The target is an antitoxin VbhA domain-containing protein from Micrococcales, possibly just one domain of it.

Target sequence: MTGNSQQPAADVAARRRIVEEAVHSSELEGLAVSSETLQDAEEYINGEIDAHELVTRTRARHGLD

Starting antibody Fv, with heavy (HC) and light (LC) chains each numbered sequentially: VH: QVQLVQSGAEVKKPGSSVKVSCKASGGSITSQLISWVRQAPGQGLEWMGWIVLLFGKTNYAQKFQGRVIITADESSNTAYMELNSLKSEDTAVYYCAKRKNYSRSSSSDSPSSTLDIWGQGTMVTVSS VL: DIVLTQTPLSLPVSLGDQASISCRSSQSLLQSNGNTNLHWYLQKPGQSPKLLIYKVSNRFSGVPDRFSGSGSGTDFTLKISRVEAEDLGVYFCSQSDSLGIYTFGAGTKLELK

Co-folded model of the target and the binder:
Amino acid sequence: MTGNSQQPAADVAARRRIVEEAVHSSELEGLAVSSETLQDAEEYINGEIDAHELVTRTRARHGLD
Amino acid sequence: QVQLVQSGAEVKKPGSSVKVSCKASGGSITSQLISWVRQAPGQGLEWMGWIVLLFGKTNYAQKFQGRVIITADESSNTAYMELNSLKSEDTAVYYCAKRKNYSRSSSSDSPSSTLDIWGQGTMVTVSS
Amino acid sequence: DIVLTQTPLSLPVSLGDQASISCRSSQSLLQSNGNTNLHWYLQKPGQSPKLLIYKVSNRFSGVPDRFSGSGSGTDFTLKISRVEAEDLGVYFCSQSDSLGIYTFGAGTKLELK
Repeated sequence: MTGNSQQPAADVAARRRIVEEAVHSSELEGLAVSSETLQDAEEYINGEIDAHELVTRTRARHGLD
Repeated sequence: QVQLVQSGAEVKKPGSSVKVSCKASGGSITSQLISWVRQAPGQGLEWMGWIVLLFGKTNYAQKFQGRVIITADESSNTAYMELNSLKSEDTAVYYCAKRKNYSRSSSSDSPSSTLDIWGQGTMVTVSS
Repeated sequence: DIVLTQTPLSLPVSLGDQASISCRSSQSLLQSNGNTNLHWYLQKPGQSPKLLIYKVSNRFSGVPDRFSGSGSGTDFTLKISRVEAEDLGVYFCSQSDSLGIYTFGAGTKLELK
């Protein structure tokens, strides 16, 4: 599934809230969210990738620990 | 209001694996952290690990490292806990749990790291 | 991991009694940001645990004011001013640390004598 179609403003706002909450949840547990992850999250917010692709990118980055 | 509904009870043989599901209804858990906690019969609570669903990031208690795998399926609003190489001492009720949803509230007085929404529990019995 | 030691492990009471449960941690729970992530749960027979008190002394929504929490550093207390039948069950303290590791006390069973 591609995310290159126009993303309605309400959907963008909803995705931004989801990302903000996930970052907050991570920070409450002592996790720093990398700038690379935030860049990927911006693509998710804008509809360029879906949540599955965001998780895939993030796990690949952290799974190399 | 979010509810966590877990898969049904399981009876397993030693050496096998179990995978317990935790599906949310009444709201998305994609942005959430889901913890797994177990309780052997007549015993206390034992934290196993958590996952932050959107980022796929996990953290495991040292006791379970190497035997537990916590995953999520974002599209089905479901988290999973798989425990491998089962032994009789793994007989327990397994819970998923999360903190209440929370954004844009005052951070200084907000509950943090609380588990205030719990699934109903899944009994896993390991016997020959 | 931070160890939480609860005392007593069993607390027999009569209805209407005051009850006091101790939770002591193996190291200070005061974080550099001023937070203390010490929480209390009640588990009634056959039920999932329920949050009662968060961050030492804050009652969760719907929790009666006969429940109060106090303490700091390594020494924490849950008090019930007048025990009612619905308060019977097992009480757990919990904490989470800056590495995202959770631990629980062994529990205190509040039961009728």

Every structure and effect described here is computed, and none has been confirmed by experiment.

Q: What happens when HC Thr30 changes to His?

A: The prediction is essentially unchanged, so the starting sequence remains the working design. Thr30 only grazes target Ile18, and the larger His grazes both Ile18 and Ala51. The position seems too peripheral for the ring to add much.

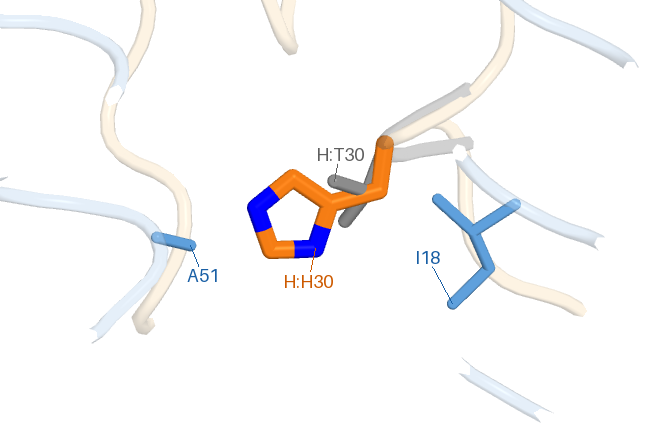
HC Thr30 to His beside target Ile18 and Ala51, with the old side chain gray, the new one orange and target residues blue. The close-ups each come from a single predicted structure, whose polar contacts are dashed; the discussion ignores those that don't recur across predictions.

Q: How does HC Ser31 to Lys fare together with LC Tyr102 to Arg?

A: The variant comes out far behind in the prediction. HC Ser31 rests against target Ile18, while LC Tyr102 lies along target Glu29 and hydrogen bonds to it. With both replaced, no reliable binding arrangement emerges. A long, charged Lys may fit poorly beside Ile18, but either substitution could be responsible.

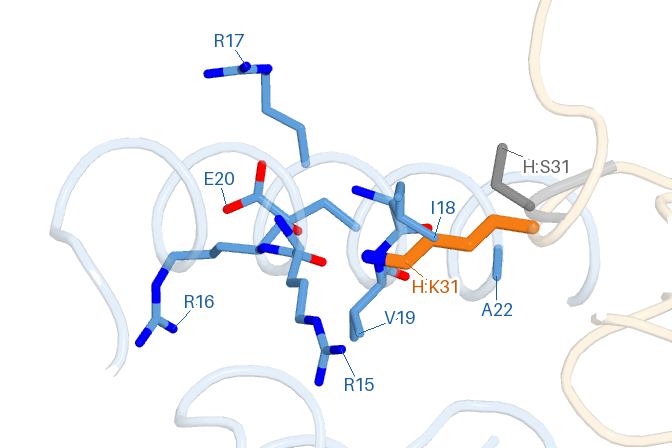
HC Ser31 to Lys, laid onto the earlier design's pose, near target Arg15 through Glu20 and Ala22.

Q: What about HC Tyr102 to His, HC Ser113 to Glu and LC Gly100 to Asp?

A: The predicted effect is strongly negative, and the antibody's placement becomes uncertain. In the working design, HC Tyr102 has no consistent contact, HC Ser113 brushes target Glu29, and LC Gly100 forms a backbone-to-backbone hydrogen bond with that glutamate. The new Glu and Asp may repel Glu29, though neither is tested alone.

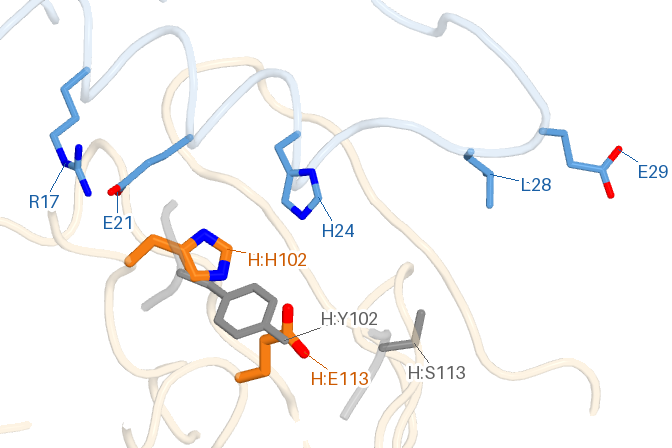
HC Tyr102 to His and HC Ser113 to Glu, with target Arg17, Glu21, His24, Leu28 and Glu29.

Q: What follows from HC Ser113 to Arg with LC Ser98 to Asp?

A: This pair comes out ahead in the prediction and becomes the working design. Where HC Ser113 only brushed target Glu29, Arg lies against it and hydrogen bonds to the backbone of target Leu28. LC position 98 gives up its faint contact with target Glu29 and Gly30.

Nearby, HC Ser31 gains a backbone hydrogen bond with target Ser25 as HC Arg99 loses its bond to that residue. The contact of HC Ser112 with Leu28 and the backbone bond of LC Gly100 also go. A long, positive side chain plausibly suits this acidic spot, but the gain belongs to the pair.

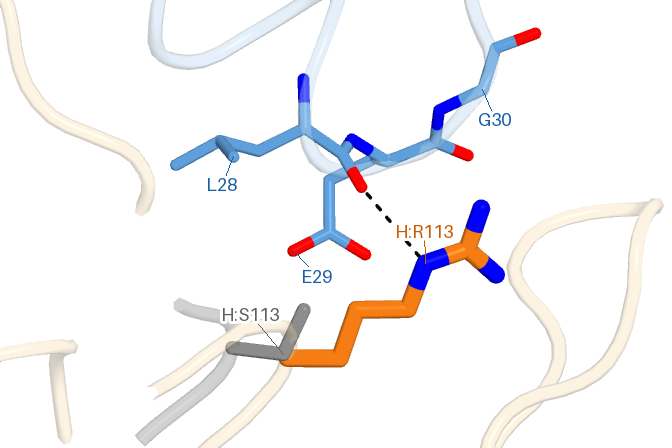
HC Ser113 to Arg beside target Leu28, Glu29 and Gly30.

Q: How do HC Thr30 to Ser and HC Thr58 to Phe compare with the working design?

A: They fall far behind in the prediction, with no dependable model of the complex. The original threonines make only glancing contacts, Thr30 with target Ile18 and Thr58 with target Arg59. Those contacts do not explain so large a loss, although a bulky ring at 58 might disturb its loop, CDR-H2.

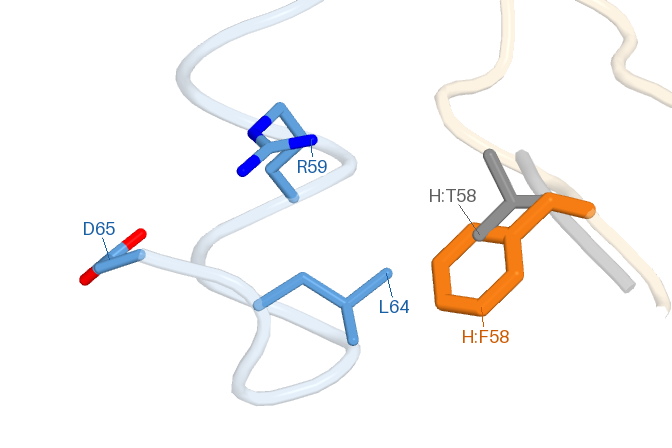
HC Thr58 to Phe near target Arg59, Leu64 and Asp65.

Q: What is the effect of HC Ser31 to Gly, Leu33 to Ile and Leu54 to Tyr?

A: The predicted effect is heavily negative, and no convincing placement is found. HC Ser31 now nestles against target Ile18, Glu21 and Ala22 and hydrogen bonds to Glu21, while HC Leu33 rests on target Glu29. HC Leu54 fills a hydrophobic patch formed by target Ile18, Val19, Ala22, Tyr44 and Leu54. Tyr may be too large for that patch, and Gly removes the hydroxyl at 31, but their shares cannot be separated.

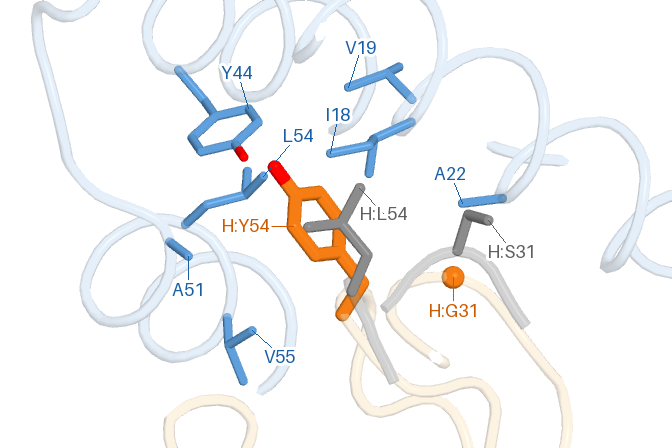
HC Leu54 to Tyr and HC Ser31 to Gly, with target Ile18, Val19, Ala22, Tyr44 and Leu54 among the residues drawn.

Q: What does HC Lys57 to Arg do?

A: Its predicted effect is strongly positive, and Arg57 joins the working design. Lys touches target Leu31 and Asp65. Arg keeps Leu31, exchanges Asp65 for target Thr58 and His62, and hydrogen bonds to His62. Nearby, HC Phe55 also settles against target Thr58. Since the charge stays the same, the benefit probably comes from the broad, flat guanidinium group, which offers more packing surface and more hydrogen bond donors.

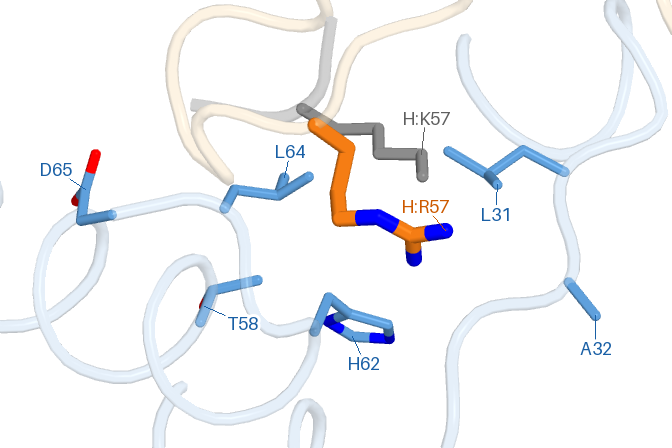
HC Lys57 to Arg among target Leu31, Ala32, Thr58, His62, Leu64 and Asp65.

Q: Does LC Phe60 to Ala matter?

A: It comes out level in the prediction and is not carried forward. Neither side chain at this CDR-L2 position makes lasting contact with the target, which probably explains why removing a whole ring changes so little.

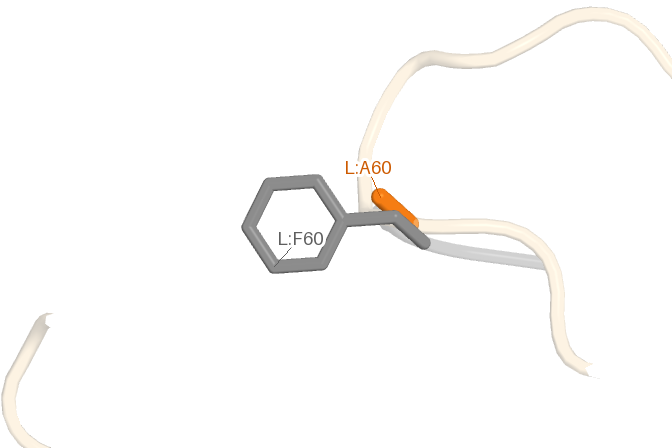
LC Phe60 to Ala, with no target residue close enough to be drawn.

Q: How does HC Arg99 to Lys perform alongside LC Gly100 to Ala?

A: The prediction puts this variant far behind. HC Arg99 leans on target Leu28, which Lys hardly reaches. LC Ala100 presses more closely on target Glu29 than Gly does, while HC Trp50 loses its contact there. HC Arg57 and Arg113 gain hydrogen bonds to the backbone of target Ala32 and Glu29, respectively, but these apparently do not make up for the lost packing.

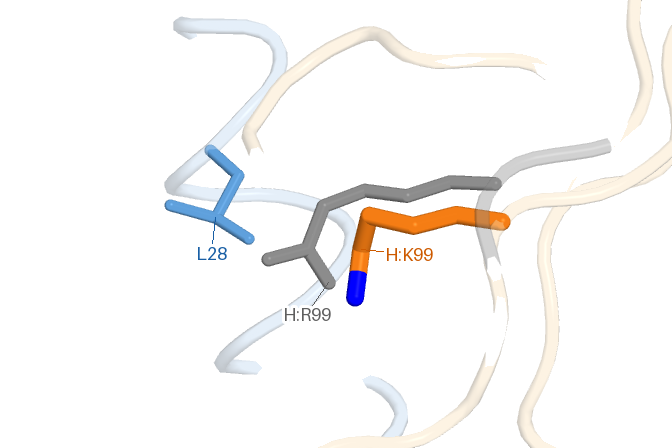
HC Arg99 to Lys beside target Leu28.

Q: What comes of HC Ser31 to Asn, Leu33 to Tyr and Phe55 to Leu?

A: The predicted effect is sharply negative, leaving the binding arrangement unresolved. HC Ser31 sits close to the target helix at Ile18, Glu21 and Ala22, and HC Leu33 lies on target Glu29. HC Phe55 spans target Ala22, Val23, Val33, Thr37 and Thr58. Leu may cover that surface less well, and the larger residues at 31 and 33 may crowd their sites. None can be singled out.

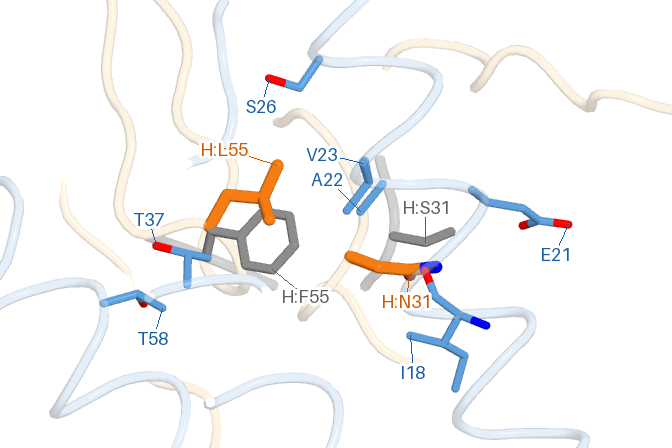
HC Phe55 to Leu and HC Ser31 to Asn, with target Ile18, Glu21, Ala22, Val23, Ser26, Thr37 and Thr58.

Q: What does LC Gly100 to Ala do by itself?

A: It comes out far behind in the prediction. Like Gly, Ala only skims target Glu29. The differences lie elsewhere: HC Arg113 gains a hydrogen bond to the Glu29 backbone, but HC Arg57 loses its contact with target Thr58 and its bond to His62. In this setting, the added methyl group may shift the fit enough to affect another loop.

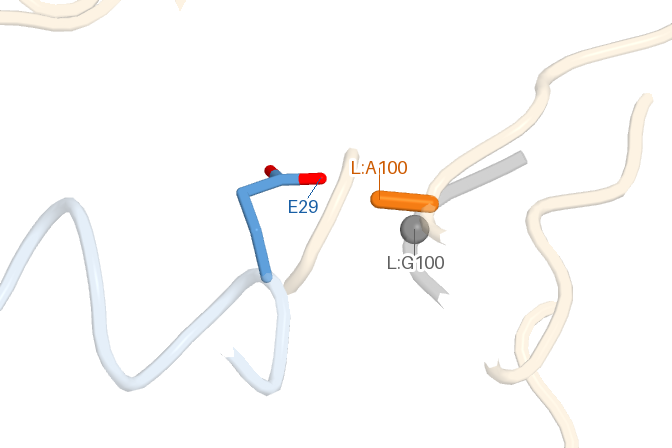
LC Gly100 to Ala beside target Glu29.

Q: What if HC Arg99 to Lys is paired with LC Tyr102 to Lys?

A: The predicted effect is negative. LC Lys102 forms a salt bridge with target Glu29, replacing the hydrogen bond and ring packing of Tyr. HC Lys99 again has little hold on target Leu28. The new charge pair seems insufficient to offset what is given up.

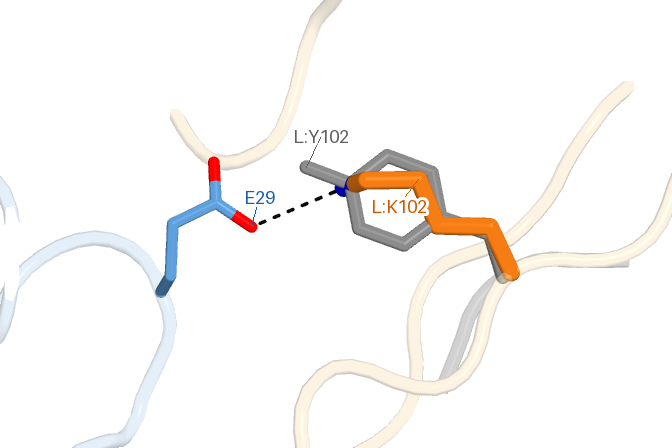
LC Tyr102 to Lys beside target Glu29.

Q: How do HC Arg99 to Lys, LC Gly100 to Ala and LC Tyr102 to Lys behave together?

A: They come out ahead in the prediction, and all three enter the working design. This time HC Lys99 keeps Arg's contact with target Leu28, hydrogen bonds to Ser25, and lies along Glu29, forming a salt bridge. LC Lys102 also pairs with Glu29 in place of Tyr's hydrogen bond. LC Ala100 rests on target Leu31, where Gly only skimmed Glu29.

In CDR-H2, HC Phe55 reaches target Leu54, HC Arg57 bonds to the backbone of target Ala32, and HC Thr58 bonds to target Arg59. Meanwhile, HC Ser31 lets go of target Ile18 and its backbone bond with Ser25, and HC Trp50 leaves Glu29. Every subset tried fell behind, so these substitutions appear to depend on one another, perhaps through a shift that lets both lysines reach Glu29.

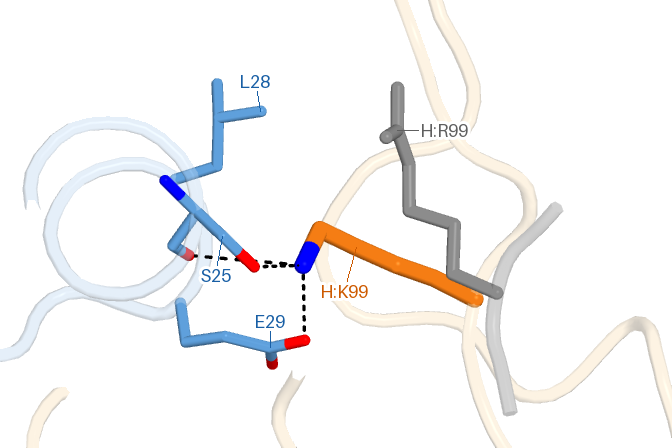
HC Arg99 to Lys with target Ser25, Leu28 and Glu29.

Q: What happens with HC Thr58 to Trp and LC Leu99 to Ile?

A: The predicted effect is markedly negative. HC Trp58 lies against target Arg59 and Leu64 but loses Thr's hydrogen bond to Arg59. HC Gly56 loses its backbone bond to Arg59 too, and HC Phe55 pulls away from target Leu54 and Thr58, although HC Ser31 regains contacts. LC position 99 only brushes target Leu31 either way. The likelier cause is the large ring unseating CDR-H2, which would fit the earlier variant with Phe at 58.

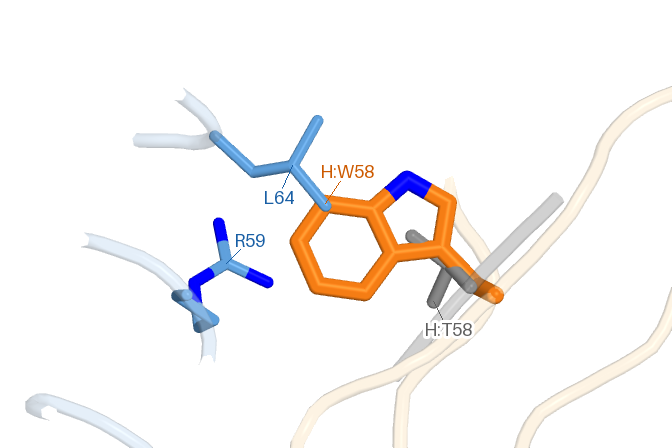
HC Thr58 to Trp beside target Arg59 and Leu64.

Q: Where do HC Phe55 to Tyr and HC Gly56 to Tyr leave the design?

A: They leave it far behind in the prediction. HC Tyr55 hydrogen bonds to target Ser26 and the backbone of Ala22 and picks up Val33, but loses target Leu54. HC Tyr56 lies against target Thr58 and Arg59, without Gly's backbone bond to Arg59. HC Thr58 also loses its bond to Arg59, and HC Lys99 packs less closely on target Glu29. The added bulk may again displace the loop from Arg59.

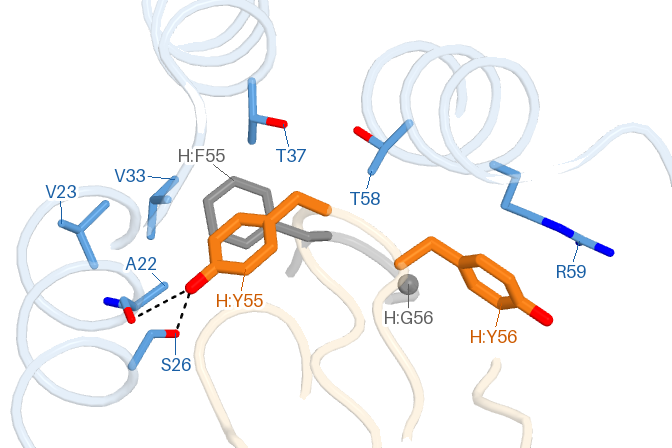
HC Phe55 to Tyr and HC Gly56 to Tyr, with target Ala22, Val23, Ser26, Val33, Thr37, Thr58 and Arg59.

Q: What is the result of HC Leu33 to Ile with LC Asp97 to Met?

A: The variant comes out behind in the prediction. HC Ile33 keeps Leu's contact with target Glu29 and adds Ser25, while LC Met97 loses Asp's light touch on Glu29. HC Ser31 and Phe55 gain contacts, but HC Lys99 loses target Ser25 and Leu28, and HC Thr58 loses its bond to target Arg59. Ile, which branches nearer the backbone, may compete with Lys99 for room, though it is not tested alone.

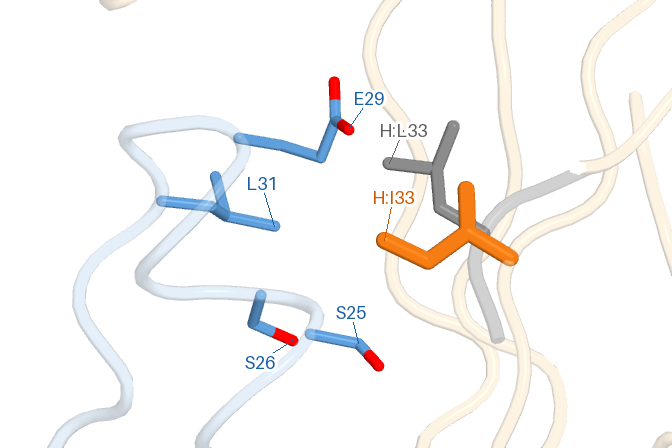
HC Leu33 to Ile near target Ser25, Ser26, Glu29 and Leu31.

Q: How does the design respond to HC Phe55 to Lys, HC Lys99 to Val and LC Asp98 to Gln?

A: The predicted effect is severely negative, and no trustworthy complex is modelled. HC Phe55 covers target Ala22, Thr37, Leu54 and Thr58, a largely nonpolar surface that is unlikely to welcome a charge. Val at HC 99 can supply neither Lys's salt bridge to target Glu29 nor its hydrogen bond to Ser25. LC Asp98 only grazes target Glu29, Gly30 and Leu31, so the HC substitutions are the more plausible causes.

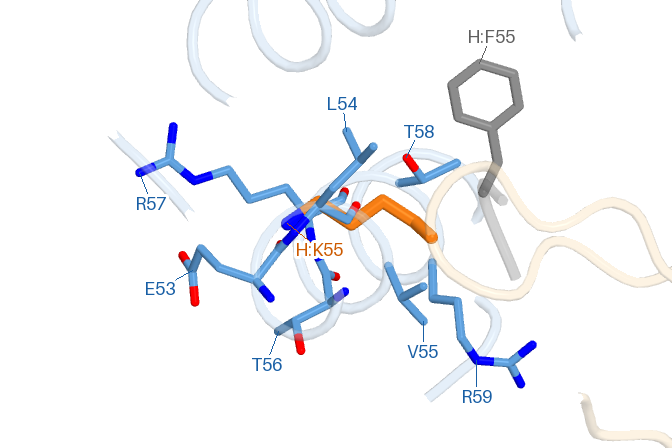
HC Phe55 to Lys, laid onto the earlier design's pose, near target Glu53 through Arg59.

The best design overall carries HC Lys57 to Arg, Arg99 to Lys and Ser113 to Arg, with LC Ser98 to Asp, Gly100 to Ala and Tyr102 to Lys. It comes out far ahead of the start in the prediction, with a confidently modelled interface.

Its sequence: VH: QVQLVQSGAEVKKPGSSVKVSCKASGGSITSQLISWVRQAPGQGLEWMGWIVLLFGRTNYAQKFQGRVIITADESSNTAYMELNSLKSEDTAVYYCAKKKNYSRSSSSDSPSRTLDIWGQGTMVTVSS VL: DIVLTQTPLSLPVSLGDQASISCRSSQSLLQSNGNTNLHWYLQKPGQSPKLLIYKVSNRFSGVPDRFSGSGSGTDFTLKISRVEAEDLGVYFCSQSDDLAIKTFGAGTKLELK

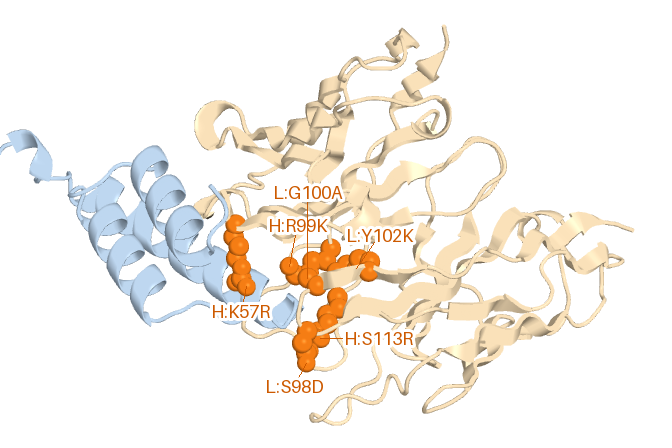
The whole final complex, with the target pale blue, the binder pale orange and side chains that differ from the start as orange spheres.

The predictions favor hydrophobic side chains against the target's helices: Leu at HC 54 for the patch around target Ile18, Val19 and Tyr44, and Phe at HC 55 between target Ala22, Thr37, Leu54 and Thr58. Beside them, they favor small residues, HC Gly56 and Thr58, that hydrogen bond to target Arg59. The clearest single gain is Arg at HC 57, reaching target His62.

Around target Leu28 and Glu29, they favor long, positive side chains: HC Lys99, HC Arg113 and LC Lys102. The lysines help only as a set with LC Ala100, which joins HC Trp50 against target Leu31.

The predictions argue against aromatic bulk at HC 56 or 58, acidic residues at HC 113 and LC 100, and replacing HC Ser31, Leu33, Leu54 or Phe55, although all of this evidence comes from combined substitutions. They also disfavor LC Ala100 on its own, and new contacts that cost CDR-H2 its hold on target Arg59 or His62.